Nanobody design against ribosomal protein L7ae

A loop glutamine, hydrogen-bonded by the starting nanobody, marked one edge of this site on 50S ribosomal protein L7ae from a Nitrososphaerota archaeon. Beside it lay a strand flanked by helices. All structures and effects on binding here were model predictions, and experiments might show otherwise.

Target sequence: MKMKNLEKIIKEAISSNKCKIGTRQVMGSIRGSKLIVLSNSLMSRNKSKILEEAKSAQVPMLNYDGNSVQLGRLCNKTFRISALSLRIGKDNEIQELLSEFGNK

Starting nanobody: QVQLQESGGGLVQPGGSLRLSCTASESIFRFATMGWYRQISGKERELVARIKIATGVTDYSDSVKGRFTITRDNTKNTVYLQMNSLKRGDTAVYYCNAEIYTPSYFLPIWGQGTQVTVSS

The predicted pose of the binder on its target:
């Protein structure tokens, strides 16, 4: 269920061209993001930098429990994705999605 | 769905008092640091007070120390901001905030905001 909801919002952002893909693109666009999604294969240094900026900008962030190949496939792409910025999504949908990951 | 339910606020004379309330669901409250930020007209939002729900540890901006007190009621999943000795400079929109930070995610949650006006 949580993966269905994550996949849904990702597909919506991609189809409407309202996302940024890749670590460098995400680092430069944290402000204005509705949700930041990081693969578990992202280097610790980059993860820490993105987290600090997300906290400062008050942007939700998910540590997706999959590597960059799996995140790329979740985005229906043939290439690896280490980091993803979603630029659409209702606040309540994002809050509900994230609570499913963290309440355990 | 509203994740934070705010109440309190209003118009008060200088020197007066108000109490703000903010209630979250149990799943948010248990894991959160909760508190208030305020936005004075023409300025960026600034921290007022926050409390880590798990520990009771508080943090206050220098501008409100000694006048404002943040407390928690774990049986009601509610935090309170007691605002005493109010000054005209405290006039702002006050936003309840809850931040959840776990190994899996970071989630900031904001209330709708409550106007506090200190005027004679």
């Amino acid at each position: 269920m949580k993966m269905k909801n994550l996949e849904k919002i990702i597909k919506e952002a991609i189809s409407s061209n309202k996302c940024k893909i890749g670590t460098r693109q995400v680092m430069g666009s944290i402000r204005g993001s509705k949700l930041i999604v990081l693969s578990n294969s992202l280097m610790s240094r980059n993860k820490s930098k993105i987290l600090e900026e997300a906290k400062s900008a008050q942007v939700p962030m998910l540590n997706y429990d999959g590597n960059s190949v799996q995140l790329g496939r979740l985005c229906n792409k043939t290439f690896r994705i280490s980091a993803l910025s979603l630029r659409i999504g209702k606040d309540n949908e994002i809050q509900e999605l994230l609570s499913e990951f963290g309440n355990k | 769905q509203v994740q934070l339910q705010e109440s309190g606020g209003g118009l008060v004379q200088p020197g007066g008092s108000l109490r703000l309330s903010c209630t979250a669901s149990e799943s948010i409250f248990r894991f959160a640091t909760m508190g208030w930020y305020r936005q004075i007209s023409g300025k960026e939002r600034e921290l007022v007070a926050r409390i880590k729900i798990a520990t009771g540890v508080t943090d206050y901006s220098d501008s409100v120390k000694g006048r404002f007190t943040i407390t928690r009621d774990n049986t009601k999943n509610t935090v309170y901001l007691q605002m005493n000795s109010l000054k005209r400079g405290d006039t702002a929109v006050y936003y309840c905030n809850a931040e959840i930070y776990t190994p899996s995610y970071f989630l900031p949650i904001w209330g709708q905001g409550t106007q506090v006006t200190v005027s004679s």

Residues were numbered sequentially along each chain, not by an antibody scheme. Each step made replacements in the template, the best nanobody so far, and was compared with it.

The first step, F106V, replaced a CDR3 phenylalanine that lay against target Lys55 and Val59 and shared a backbone hydrogen bond with Met61. It was predicted to diminish binding greatly. The variant had no reliable placement, perhaps because valine was too short to fill the ring's space.

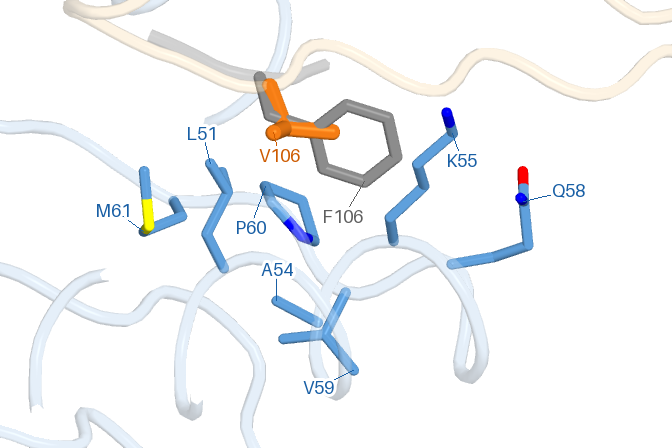
F106V near target Lys55, Val59 and Met61, with the old side chain gray, the new one orange and target residues blue. Dashes in these pictures mark polar contacts in a single prediction; the text counts only contacts that most of the models share.

Y105Q and L107F came together in CDR3. Tyr105 had covered target Leu62, Leu98, Phe101 and Gly102, and Leu107 had met Pro60, Gln95 and Leu98. The pair was predicted to diminish binding. The nanobody shifted and lost its backbone bonds to target Asn63. Phenylalanine took over the tyrosine's patch while glutamine only grazed the target, suggesting a poorer seating of the loop.

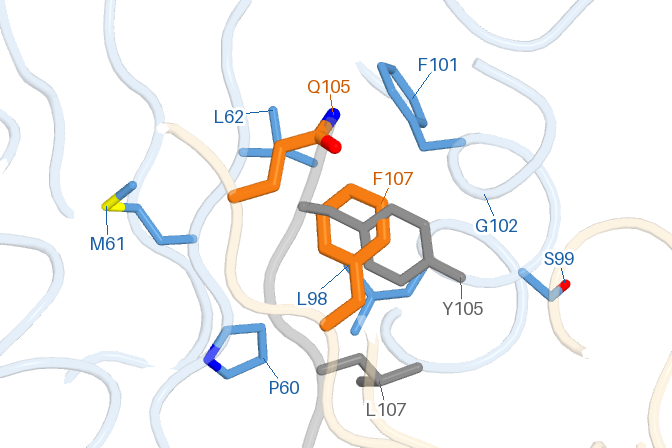
Y105Q and L107F near target Leu62, Leu98 and Phe101.

P103F and S104P replaced CDR3 residues whose backbones bonded to target Asn63. A large drop in binding was predicted, and no dependable pose emerged. Proline lacks a backbone amide hydrogen and could have disrupted the pairing, though either replacement might have been responsible.

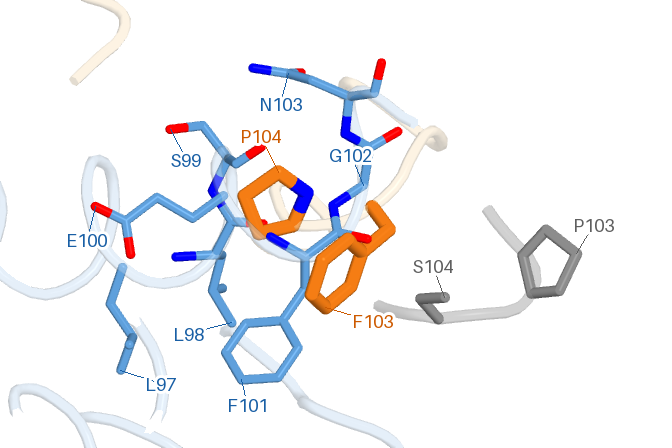
P103F and S104P laid onto the template's pose, near target Leu98, Phe101 and Asn103.

Y105W enlarged the ring lying on target Leu62, Leu98, Phe101 and Gly102. This was predicted to diminish binding sharply. Tryptophan kept those neighbors and added Ser99, so the contacts did not explain the loss.

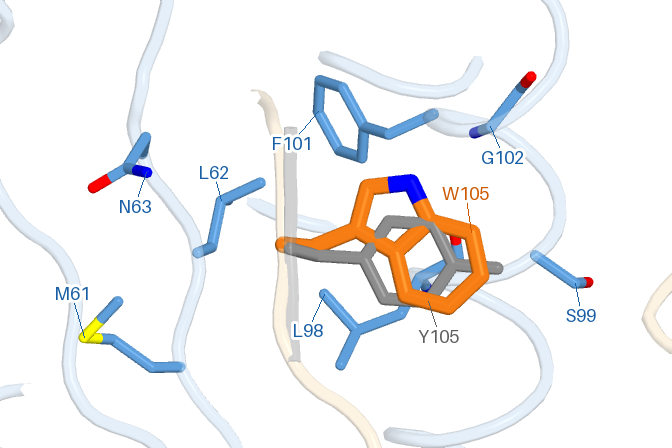
Y105W near target Leu62, Leu98, Ser99 and Phe101.

Y101L replaced the CDR3 tyrosine resting on Leu51 of a target helix. It was predicted to boost binding and entered the template. Leucine kept that contact, while binder Phe106 gained target Ala54 and binder Thr102 reached target Asn103. A smaller hydrophobic side chain may have let the loop settle closer.

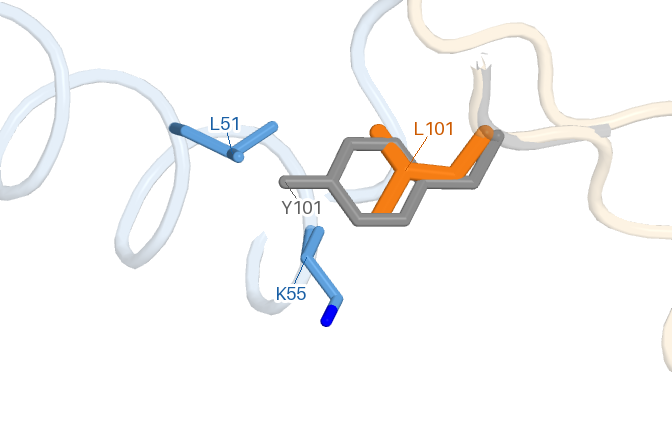
Y101L beside target Leu51 and Lys55.

Y105D removed a tyrosine that now touched target Leu62, Leu98 and Phe101 and hydrogen-bonded to Asn103. Predicted binding fell steeply, and the complex could not be modelled with confidence. A short, charged side chain was probably ill suited to this hydrophobic patch.

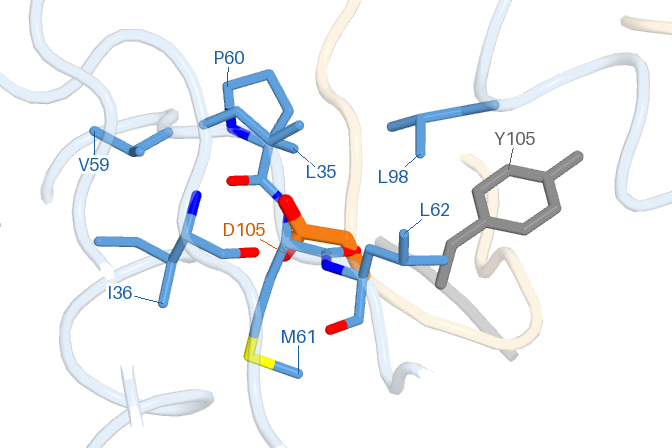
Y105D laid onto the template's pose, near target Pro60, Leu62 and Leu98.

L101N and F106L altered the binder residues sharing target Leu51, of which Phe106 also touched Ala54, Lys55 and Val59. Together they were predicted to diminish binding. Asparagine only brushed Leu51 and Lys55, leucine missed Val59, and binder Trp110 lost its bond to target Gln58. Reduced hydrophobic cover at either position could have contributed.

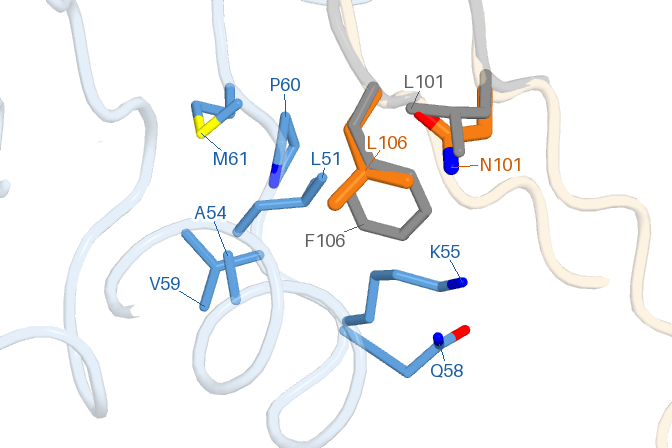
L101N and F106L near target Leu51, Lys55 and Val59.

L101R and Y105F replaced the leucine on target Leu51 and the tyrosine bonded to target Asn103. The prediction was for diminished binding. Arginine brought positive charge close to target Lys55, while phenylalanine kept the hydrophobic contacts without the hydrogen bond. Repulsion was a plausible cause, but the missing hydroxyl could also have mattered.

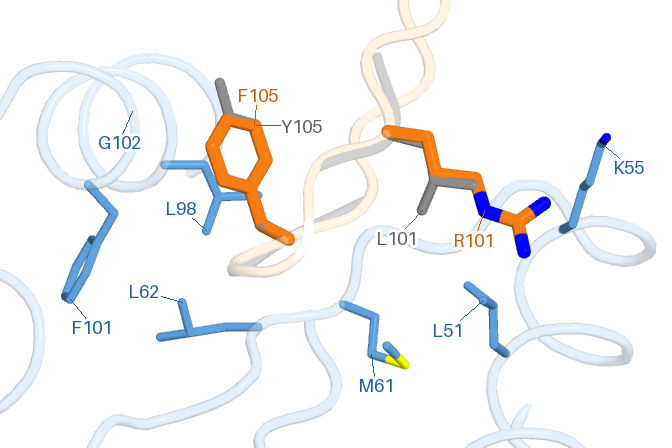
L101R and Y105F near target Leu51, Lys55, Leu62 and Leu98.

P108W replaced a CDR3 proline nestled against target Gln58, Val59 and Pro60. It was predicted to diminish binding severely. Tryptophan touched only Gln58, which lost its hydrogen bonds from binder Asn97 and Glu99. The compact proline had probably held these groups in position.

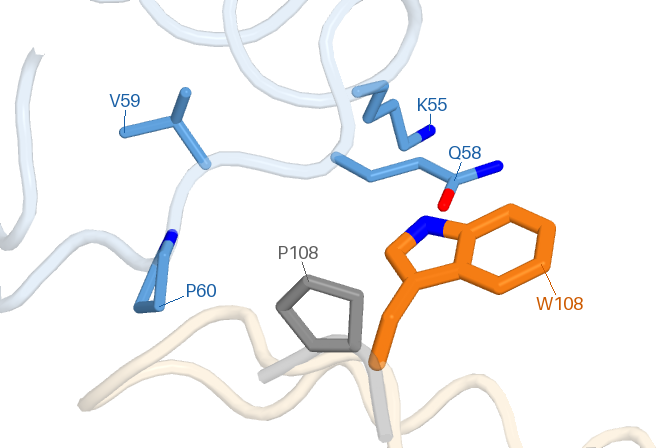
P108W beside target Gln58, Val59 and Pro60.

F106V was tried on the Leu101 template, where the ring spanned target Leu51, Ala54, Lys55 and Val59. Again a large loss of binding was predicted. No convincing pose was found, consistent with valine lacking the reach for this surface.

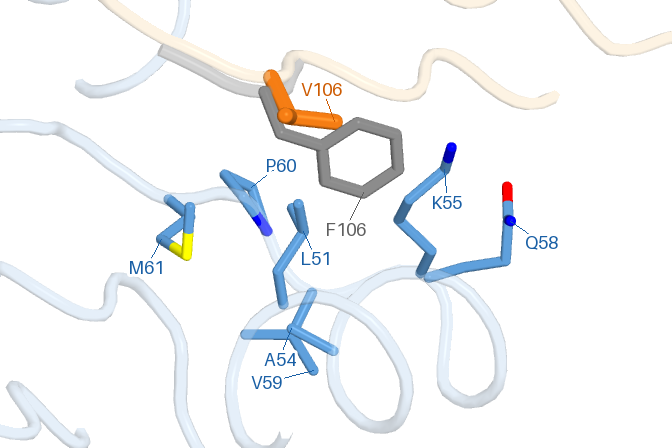
F106V near target Leu51, Ala54, Lys55 and Val59.

L107W enlarged the side chain facing target Pro60, Gln95 and Leu98. Predicted binding was essentially unchanged, and the template kept leucine. Tryptophan left Pro60, reached Ser99 and hydrogen-bonded to Gln95, but binder Asn97 and Glu99 lost their bonds to target Gln58. Gains and losses may have cancelled.

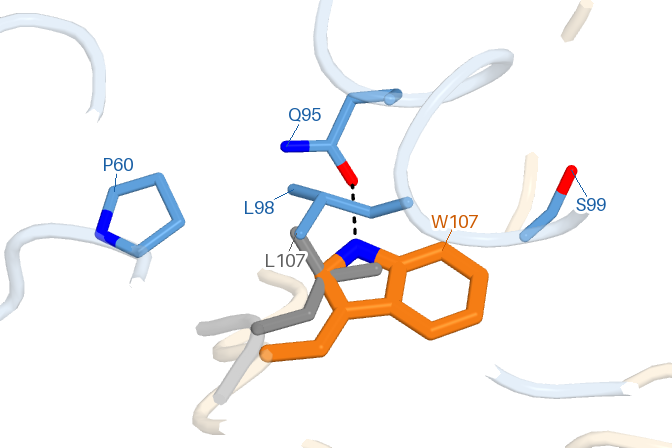
L107W near target Gln95, Leu98 and Ser99.

The next step combined I100S and Y105G. Ile100 had only skimmed target Asn103, whereas Tyr105 bonded to it and covered Leu62, Leu98 and Phe101. The pair was predicted to diminish binding greatly, leaving the pose uncertain. Loss of the ring was a likely reason, though the serine's effect was not isolated.

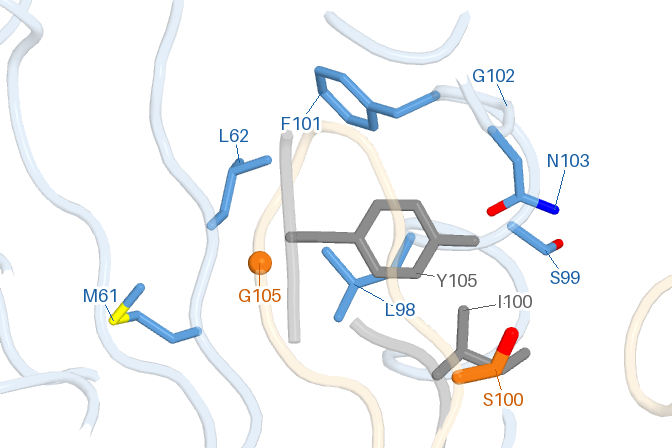
I100S and Y105G laid onto the template's pose, near target Leu62, Phe101 and Asn103.

R30I and A32E changed CDR1 residues with no stable target contact. They were predicted to boost binding, and both joined the template. Neither new residue engaged the target, but the binder's Gln1 now met target Asn92 and Gln95, and its Val2 backbone bonded to Gln95. Binder Phe31 left target Asn103, and Trp110 lost its bond to Gln58. The benefit seemed indirect, perhaps through loop shape or reduced positive charge near a lysine-rich target, and could not be assigned to either replacement.

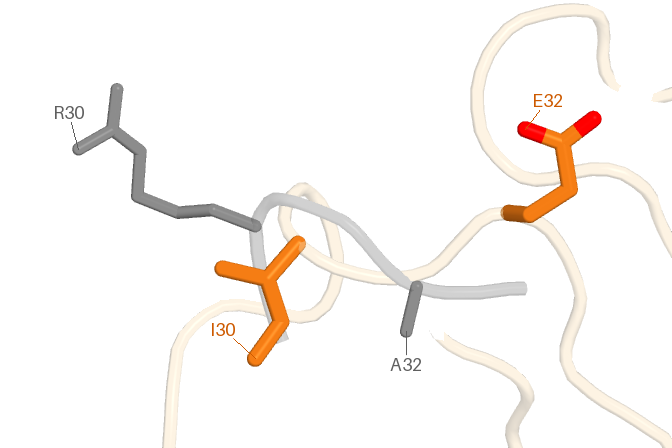
R30I and A32E, with no target residue close enough to be drawn.

F106M put a flexible chain in place of the ring on target Leu51, Ala54, Lys55 and Val59. It was predicted to diminish binding. Methionine kept the backbone bond to Met61 but, like leucine, missed Val59. Binder Glu99 gained a salt bridge to target Lys55, which apparently did not make up for the ring's breadth.

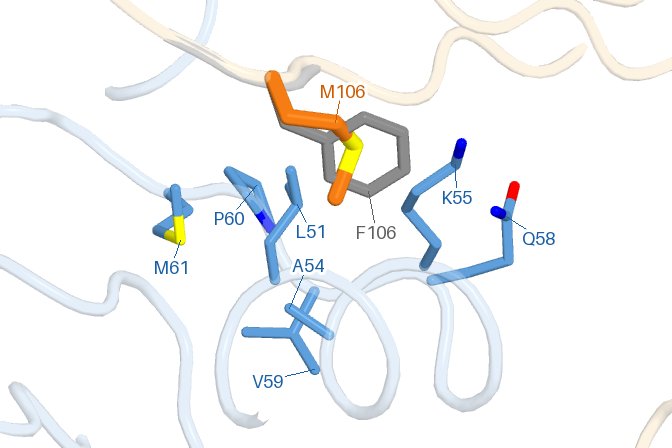
F106M near target Leu51, Ala54, Lys55 and Val59.

P103Y and L107Y replaced the proline whose backbone bonded to target Asn63 and the leucine on Pro60, Gln95 and Leu98. Weaker binding was predicted. Those contacts survived, and Tyr107 added target Ile94 and a bond to the Asp91 backbone, while binder Glu44 lost its salt bridge to target Arg31. That loss, or a looser loop without proline, may have outweighed the additions.

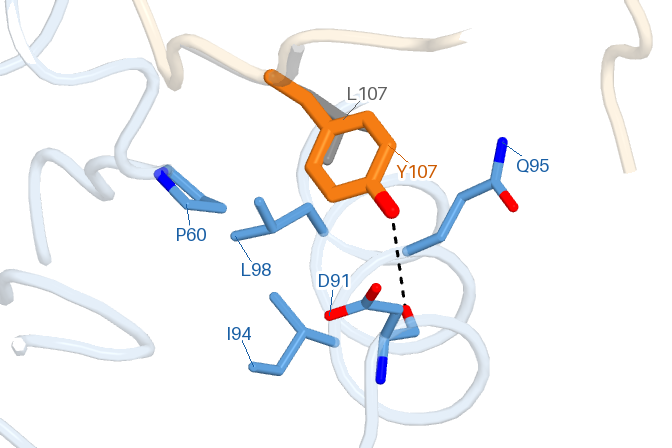
L107Y near target Pro60, Asp91, Ile94 and Leu98.

L107M changed only the leucine on target Pro60, Gln95 and Leu98. It was predicted to leave binding about the same and was not kept. Methionine held Gln95 and Leu98 without Pro60, as tryptophan had, suggesting that the Pro60 contact was dispensable here.

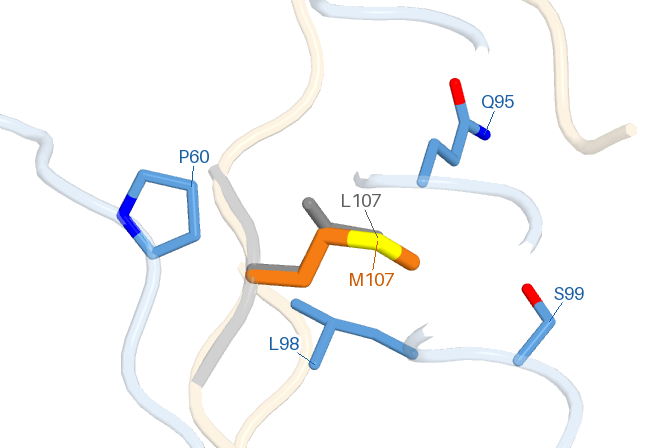
L107M near target Pro60, Gln95 and Leu98.

P108M replaced the proline against target Gln58, Val59 and Pro60. The model predicted greatly diminished binding. Methionine retained only Gln58, and binder Asn97 and Glu99 lost their bonds to it, although Glu99 paired with target Lys55. The resemblance to P108W suggested a need for proline's shape.

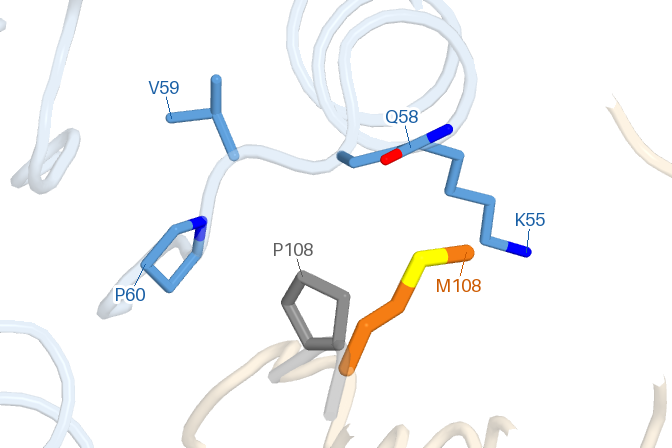
P108M beside target Gln58, Val59 and Pro60.

S104R replaced the serine paired backbone to backbone with target Asn63. No real change in binding was predicted, so serine stayed. Arginine preserved the pairing and added a bond to the Asn63 backbone, possibly offset by its closeness to the like-charged target Lys2.

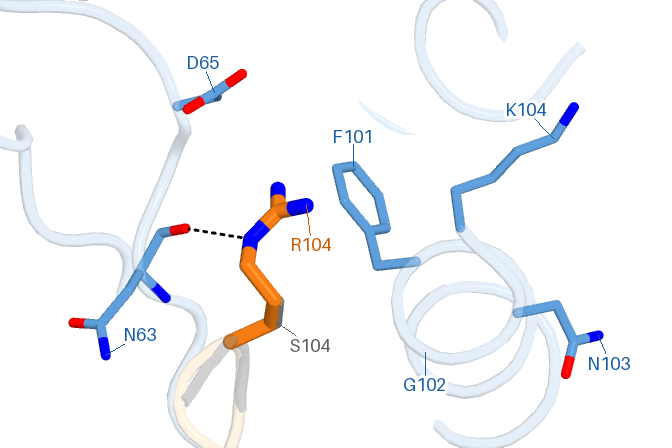
S104R near target Asn63 and Asp65.

The best design carried R30I, A32E and Y101L. It was predicted to bind far better than the starting nanobody, with a confidently modelled interface.

Final nanobody: QVQLQESGGGLVQPGGSLRLSCTASESIFIFETMGWYRQISGKERELVARIKIATGVTDYSDSVKGRFTITRDNTKNTVYLQMNSLKRGDTAVYYCNAEILTPSYFLPIWGQGTQVTVSS

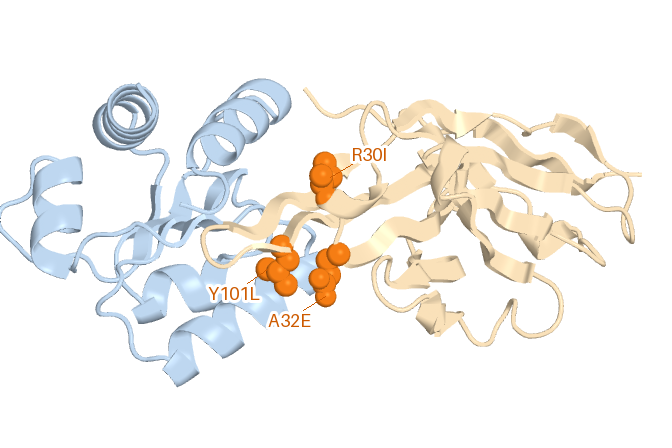
The final complex, with the target pale blue, the binder pale orange and side chains differing from the start as orange spheres.

Overall, the predictions favored a CDR3 whose backbone paired with target Met61 and Asn63, with hydrophobic side chains on either side of that strand. Binder positions 105, 106 and 108 appeared to carry the interface: tyrosine on target Leu62 and Leu98, phenylalanine reaching from Leu51 to Val59, and proline against Gln58 to Pro60, supported by binder Asn97 and Glu99 bonding to Gln58. Leucine was preferred at binder position 101, as was the Ile30 and Glu32 pair in CDR1. Position 107 accepted leucine, methionine or tryptophan, and 104 tolerated arginine.

The predictions argued against tryptophan or aspartate at 105, smaller or more flexible side chains at 106, and bulky replacements at 108. Less certainly, since they appeared only in pairs, they disfavored polar or positive residues at 101, aromatics at 103 and proline at 104.